The target is a protein from Pseudomonadota that contains a GntR-type helix-turn-helix domain.

Target sequence: MERRSELQSTLRIEDVPTVRAMVAQKLREAIMSGTLKPGQRLVERELCEMMGVSRPSIREALRALEADGLINMVPHRGPVVSTISLEEARQLYAARAVLEGFAGRECARLHDPEVARRIGEALTRLKAAAARQDLVGCLEAKTDFYGALIGGCRNAFIERMLRPLHDRIQLLRITSMSQPKRINKSLREVTAIWRAIQSGDADLAERCCVDHINAAAVAALDMIEKSSAAKEAAPTDD

The binder is an 82-residue minibinder.

Starting sequence: MSLEESVERFFKRMRELQEELRESGDGGAAKEFRRFFEKAEERYDKALDAYFDDDEISEEEVKEILEETLEDAEELVERLLR

The site spans two helical stretches of the target, R117 to R132 and N184 to Q198, plus nearby loop residues. The binder's first helix lies mainly along the former stretch, while its second reaches both. All structures and outcomes here are computed predictions, not laboratory measurements. Each trial edits the best binder so far, called the parent.

## Trial 1: Position 18

What is the net effect on binding of changing Q to N at position 18?

A net loss is predicted. In the first helix, both Q18 and the shorter N18 hydrogen-bond to target Q198, so the contacts do not explain the loss. The starting design remains the parent.

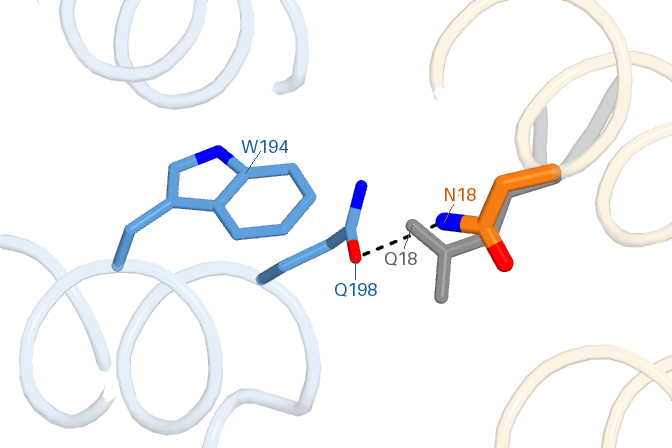
Q to N at position 18, with the old side chain gray, the new one orange, and target W194 and Q198 blue. Throughout, dashed lines are the polar contacts of just the one model drawn; a bond that most other predictions lack is treated as absent in the text.

## Trial 2: Position 48

Does L to S at position 48 cost anything in binding?

No, predicted binding holds about level. L48, in the second helix, rests against target A131, whereas the small, polar serine only grazes target N184. The leucine's packing seems dispensable here, but with no gain the parent keeps it.

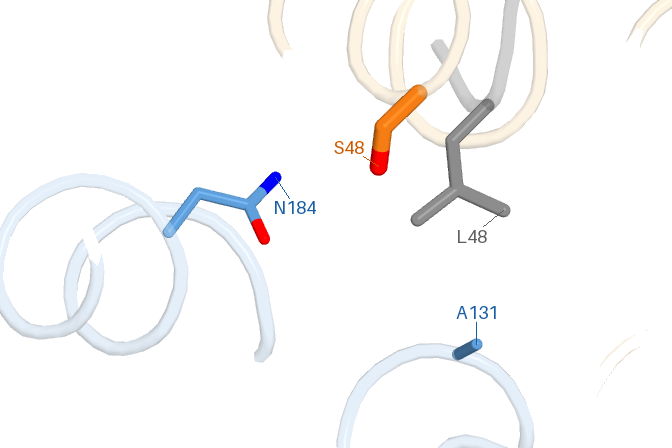
L to S at position 48, with target A131 and N184.

## Trial 3: Position 37

Does F to W at position 37 leave affinity intact?

No, predicted affinity drops. Either ring packs against target W194 from the second helix. The larger indole may be harder to accommodate, though the contacts show no clear cause. F37 stays.

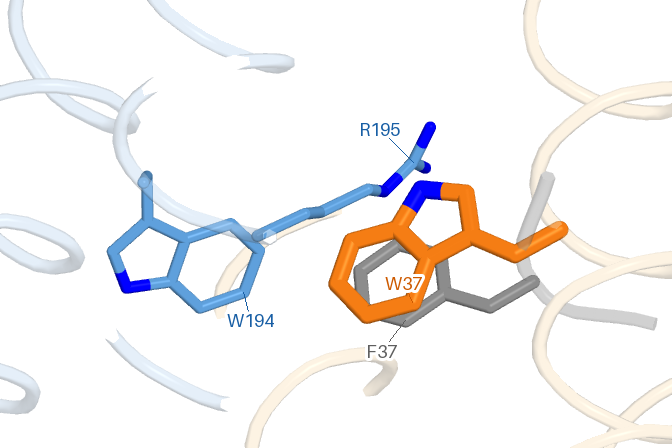
F to W at position 37, with target W194 and R195.

## Trial 4: Position 49

How does D to E at position 49 fare compared with the parent?

It is predicted to fare worse. D49, in the second helix, only brushes target N184, while the longer glutamate forms a salt bridge with target R188. That seemingly favorable pairing leaves the loss unexplained, and D49 stays.

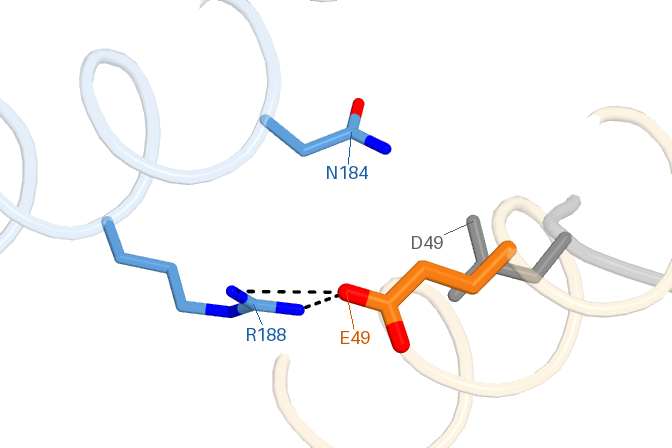
D to E at position 49, with target N184 and R188.

## Trial 5: Position 44

What happens to binding with Y to Q at position 44?

It is predicted to fall sharply. Y44, in the second helix, lightly touches target K127 and A131, yet with glutamine the binder cannot be placed reliably. The aromatic ring may support the interface more than its slight contacts suggest. Y44 stays.

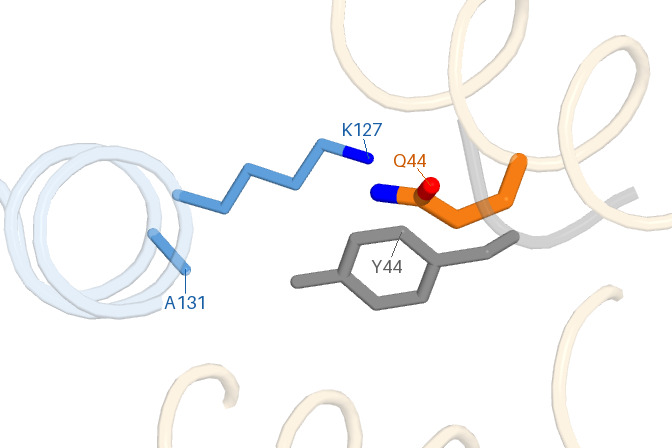
Y to Q at position 44, with target K127 and A131.

## Trial 6: Positions 2, 38 and 45

What is the net effect of S to N at position 2, E to Q at position 38 and D to F at position 45?

A net gain in binding is predicted. In the second helix, D45 only skims target R188, whereas F45 packs against target K127, L187 and R188 and makes a backbone hydrogen bond to R188. A nonpolar ring suits leucine and the long hydrocarbon stems of lysine and arginine.

Q38, in the same helix, leans on target R195 as E38 does. In a loop, N2 grazes target R132, where S2 has no lasting contact. F45 is a plausible contributor, but no edit is tested alone. All three enter the new parent.

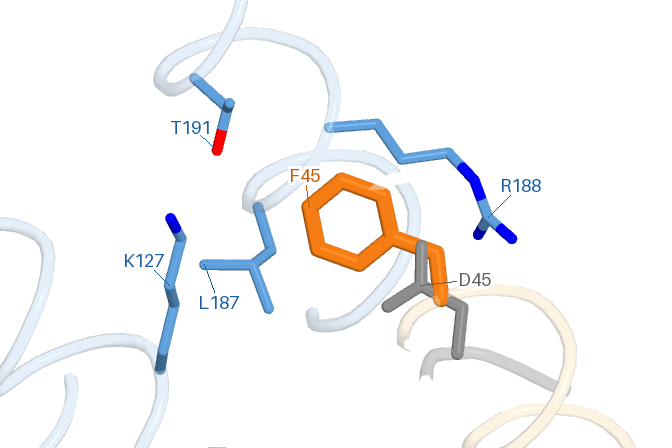
D to F at position 45, with target K127, L187, R188 and T191.

## Trial 7: Positions 2, 11 and 45

Do N to K at position 2, F to E at position 11 and F to S at position 45 cost anything in binding?

Yes, predicted binding falls steeply, and no dependable pose emerges. In the parent, N2 brushes target R132, first-helix F11 packs against target T124 and K127, and F45 covers target K127, L187 and R188. Replacing both rings with polar groups probably removes important packing, though the effects cannot be separated. The parent stands.

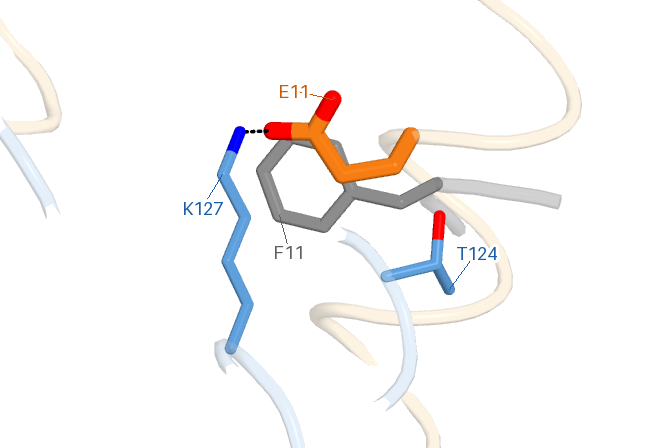
F to E at position 11, with target T124 and K127.

## Trial 8: Positions 4, 11 and 41

Do E to A at position 4, F to K at position 11 and E to A at position 41 leave affinity intact?

No, predicted affinity drops greatly, and the binder's placement becomes uncertain. First-helix E4 forms a salt bridge with target R132, and second-helix E41 pairs with target K127 and R195. Alanine can do neither, and K11 would bring positive charge near target K127. Any of these could contribute, and none is kept.

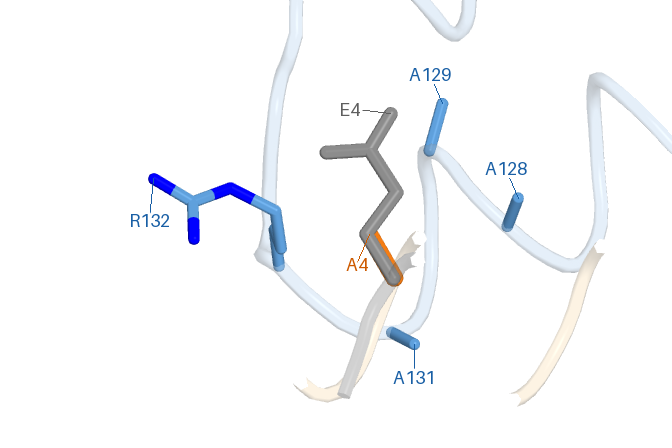
E to A at position 4, overlaid on the parent's pose, with target A128, A129, A131 and R132.

## Trial 9: Positions 15, 49 and 52

How does the binder fare with R to H at position 15, D to E at position 49 and F to L at position 52?

It fares far worse in the prediction and sits differently. In the parent, first-helix R15 packs against target G120, E121 and W194 and hydrogen-bonds to T124. D49 now bonds with target N184 and R188, and second-helix F52 rests on target A131 and Q133.

In the variant, H15 has no lasting contact, E49 meets target W194 and R195, and L52 lies against target L123, K127, T191 and W194. These new contacts apparently fail to make up for the old arrangement. The parent stands.

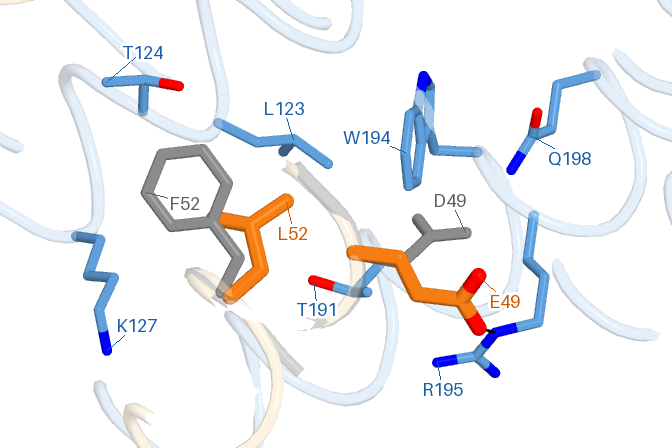
F to L at position 52 and D to E at position 49, with the parent overlaid on the variant's pose, near target L123, K127, T191, W194 and R195.

## Trial 10: Positions 11, 45 and 49

What happens to binding with F to Y at position 11, F to N at position 45 and D to A at position 49?

It is expected to go far down, with no trustworthy pose. Y11 adds a hydroxyl to the ring facing target T124 and K127, N45 gives up the ring against target L187, and A49 cannot keep aspartate's polar bonds to target N184 and R188. No single cause can be assigned, and all three are discarded.

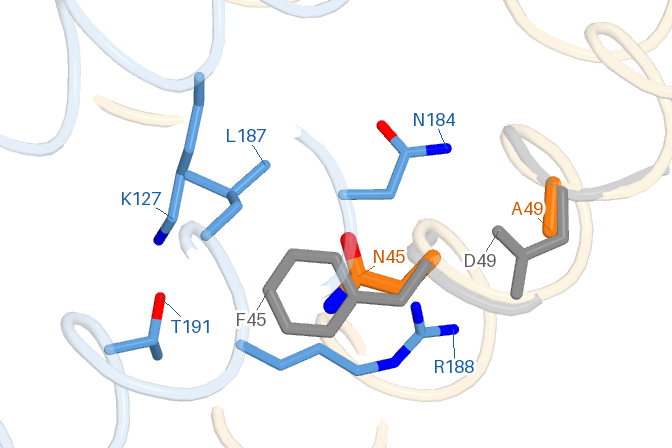
F to N at position 45 and D to A at position 49, overlaid on the parent's pose, with target K127, N184, L187, R188 and T191.

## Trial 11: Position 8

What is the net effect on binding of E to Y at position 8?

A large net loss is predicted. E8, in the first helix, only skims target T124, R125 and A128, but with tyrosine no reliable placement is found. The ring may crowd the target helix, or the negative charge near target R125 may matter. E8 stays.

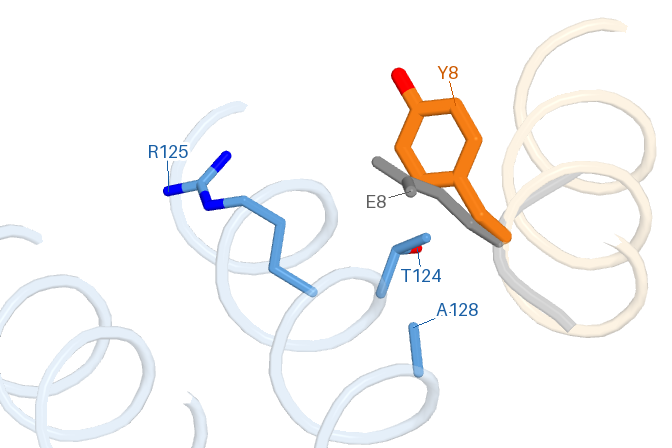
E to Y at position 8, overlaid on the parent's pose, with target T124, R125 and A128.

## Trial 12: Position 11

Does F to I at position 11 cost anything in binding?

Yes, the predicted cost is heavy, and the pose becomes uncertain. Isoleucine is also hydrophobic, but its shorter, branched shape probably cannot reproduce the flat ring's fit against target T124 and K127. This lone edit shows that F11 matters in its own right, and the parent keeps it.

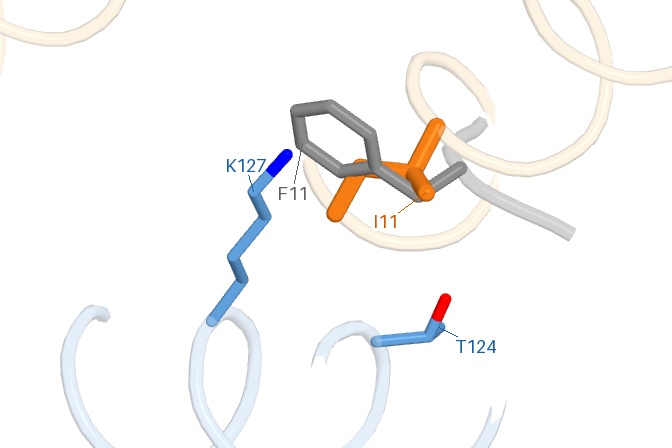
F to I at position 11, with target T124 and K127.

## Trial 13: Positions 18, 37 and 52

Do Q to K at position 18, F to M at position 37 and F to L at position 52 leave affinity intact?

No, predicted affinity drops sharply, and the binder shifts. Q18 grazes target W194 and Q198, and F37 rests on W194, but neither replacement holds a contact. Position 52 leaves target A131 and Q133 for L123, K127, T191 and W194, as in trial 9. Both variants carry L52, suggesting without proving that F52 helps set the pose. The parent stands.

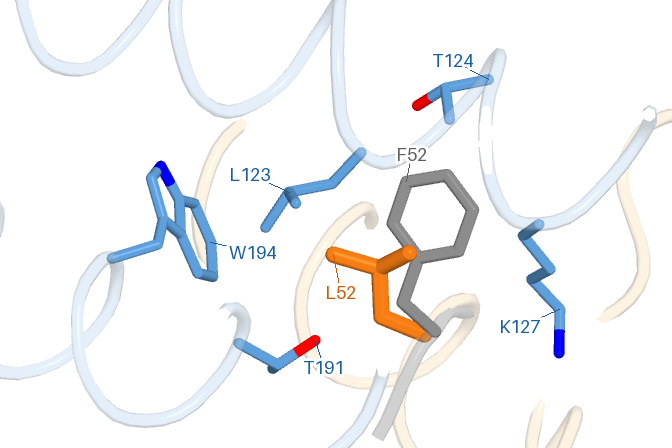
F to L at position 52, with the parent overlaid on the variant's pose, near target L123, T124, K127, T191 and W194.

## Trial 14: Position 12

How does K to V at position 12 fare compared with the parent?

It is predicted to fare better. Both side chains only brush target T124 from the first helix, and the contacts change elsewhere. Binder Q38 gains a backbone hydrogen bond and E42 a salt bridge, both to target R195, while binder E41 gains packing against target K127. Binder R15 loses its hydrogen bond to target T124, and both R15 and F37 stop packing against target W194.

The benefit therefore seems indirect, perhaps from a small resettling or from shedding positive charge near a basic surface. V12 enters the new parent.

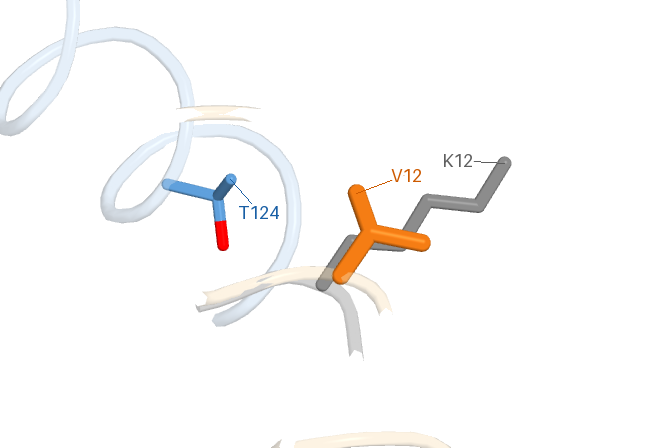
K to V at position 12, with target T124.

## Trial 15: Position 8

What happens to binding with E to Y at position 8, now alongside V12?

It is again predicted to fall steeply. E8 still lightly touches target T124, R125 and A128, and the tyrosine variant again cannot be placed with confidence. V12 evidently does not relieve the problem, whether bulk or lost charge. E8 stays.

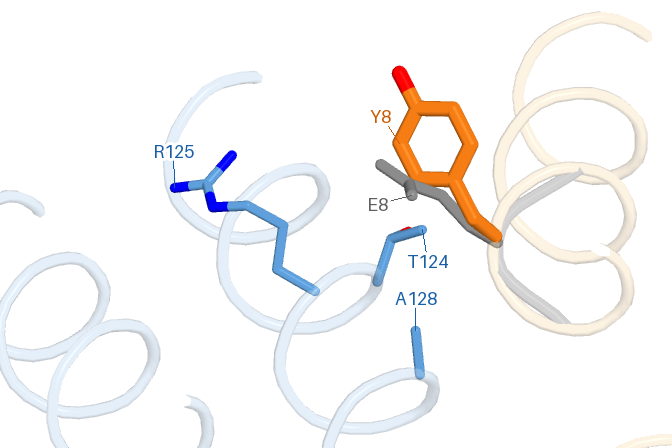
E to Y at position 8, overlaid on the pose of the V12 parent, with target T124, R125 and A128.

## What the target wants from a binder

The best design comes from trial 14 and is predicted to bind far better than the start, with a confidently modelled interface. It carries S to N at position 2, K to V at position 12, E to Q at position 38 and D to F at position 45.

Final sequence: MNLEESVERFFVRMRELQEELRESGDGGAAKEFRRFFQKAEERYFKALDAYFDDDEISEEEVKEILEETLEDAEELVERLLR

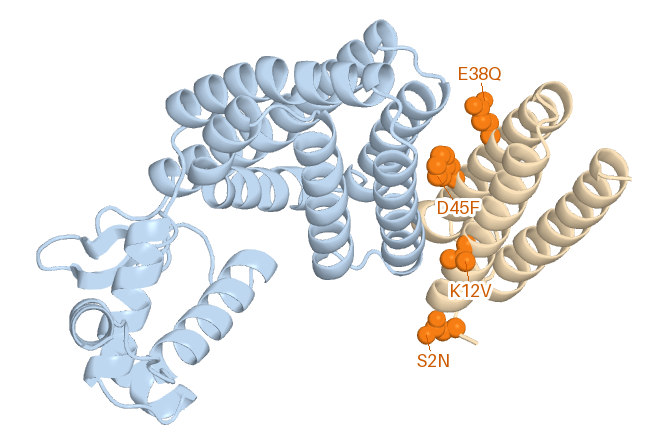
The final complex, with the target pale blue, the binder pale orange, and side chains that differ from the start as orange spheres.

The predictions favor aromatic binder residues around target K127, most clearly F11 and Y44. Combined edits also point to F45 against target L187, R188 and T191, and F52 against target A131 to Q133. Nonpolar L3, V7 and L48 on the binder cover the target's alanine-rich stretch, although position 48 tolerates serine.

Around this packing, the favored design pairs acids with target bases: E4 with R132, E41 with K127 and R195, E42 with R195, and D49 with R188. Valine is preferred to lysine at position 12.

The predictions disfavor replacing the interface rings, placing tyrosine at position 8, shortening Q18, enlarging F37 or lengthening D49, even when the edit looks conservative or adds a salt bridge.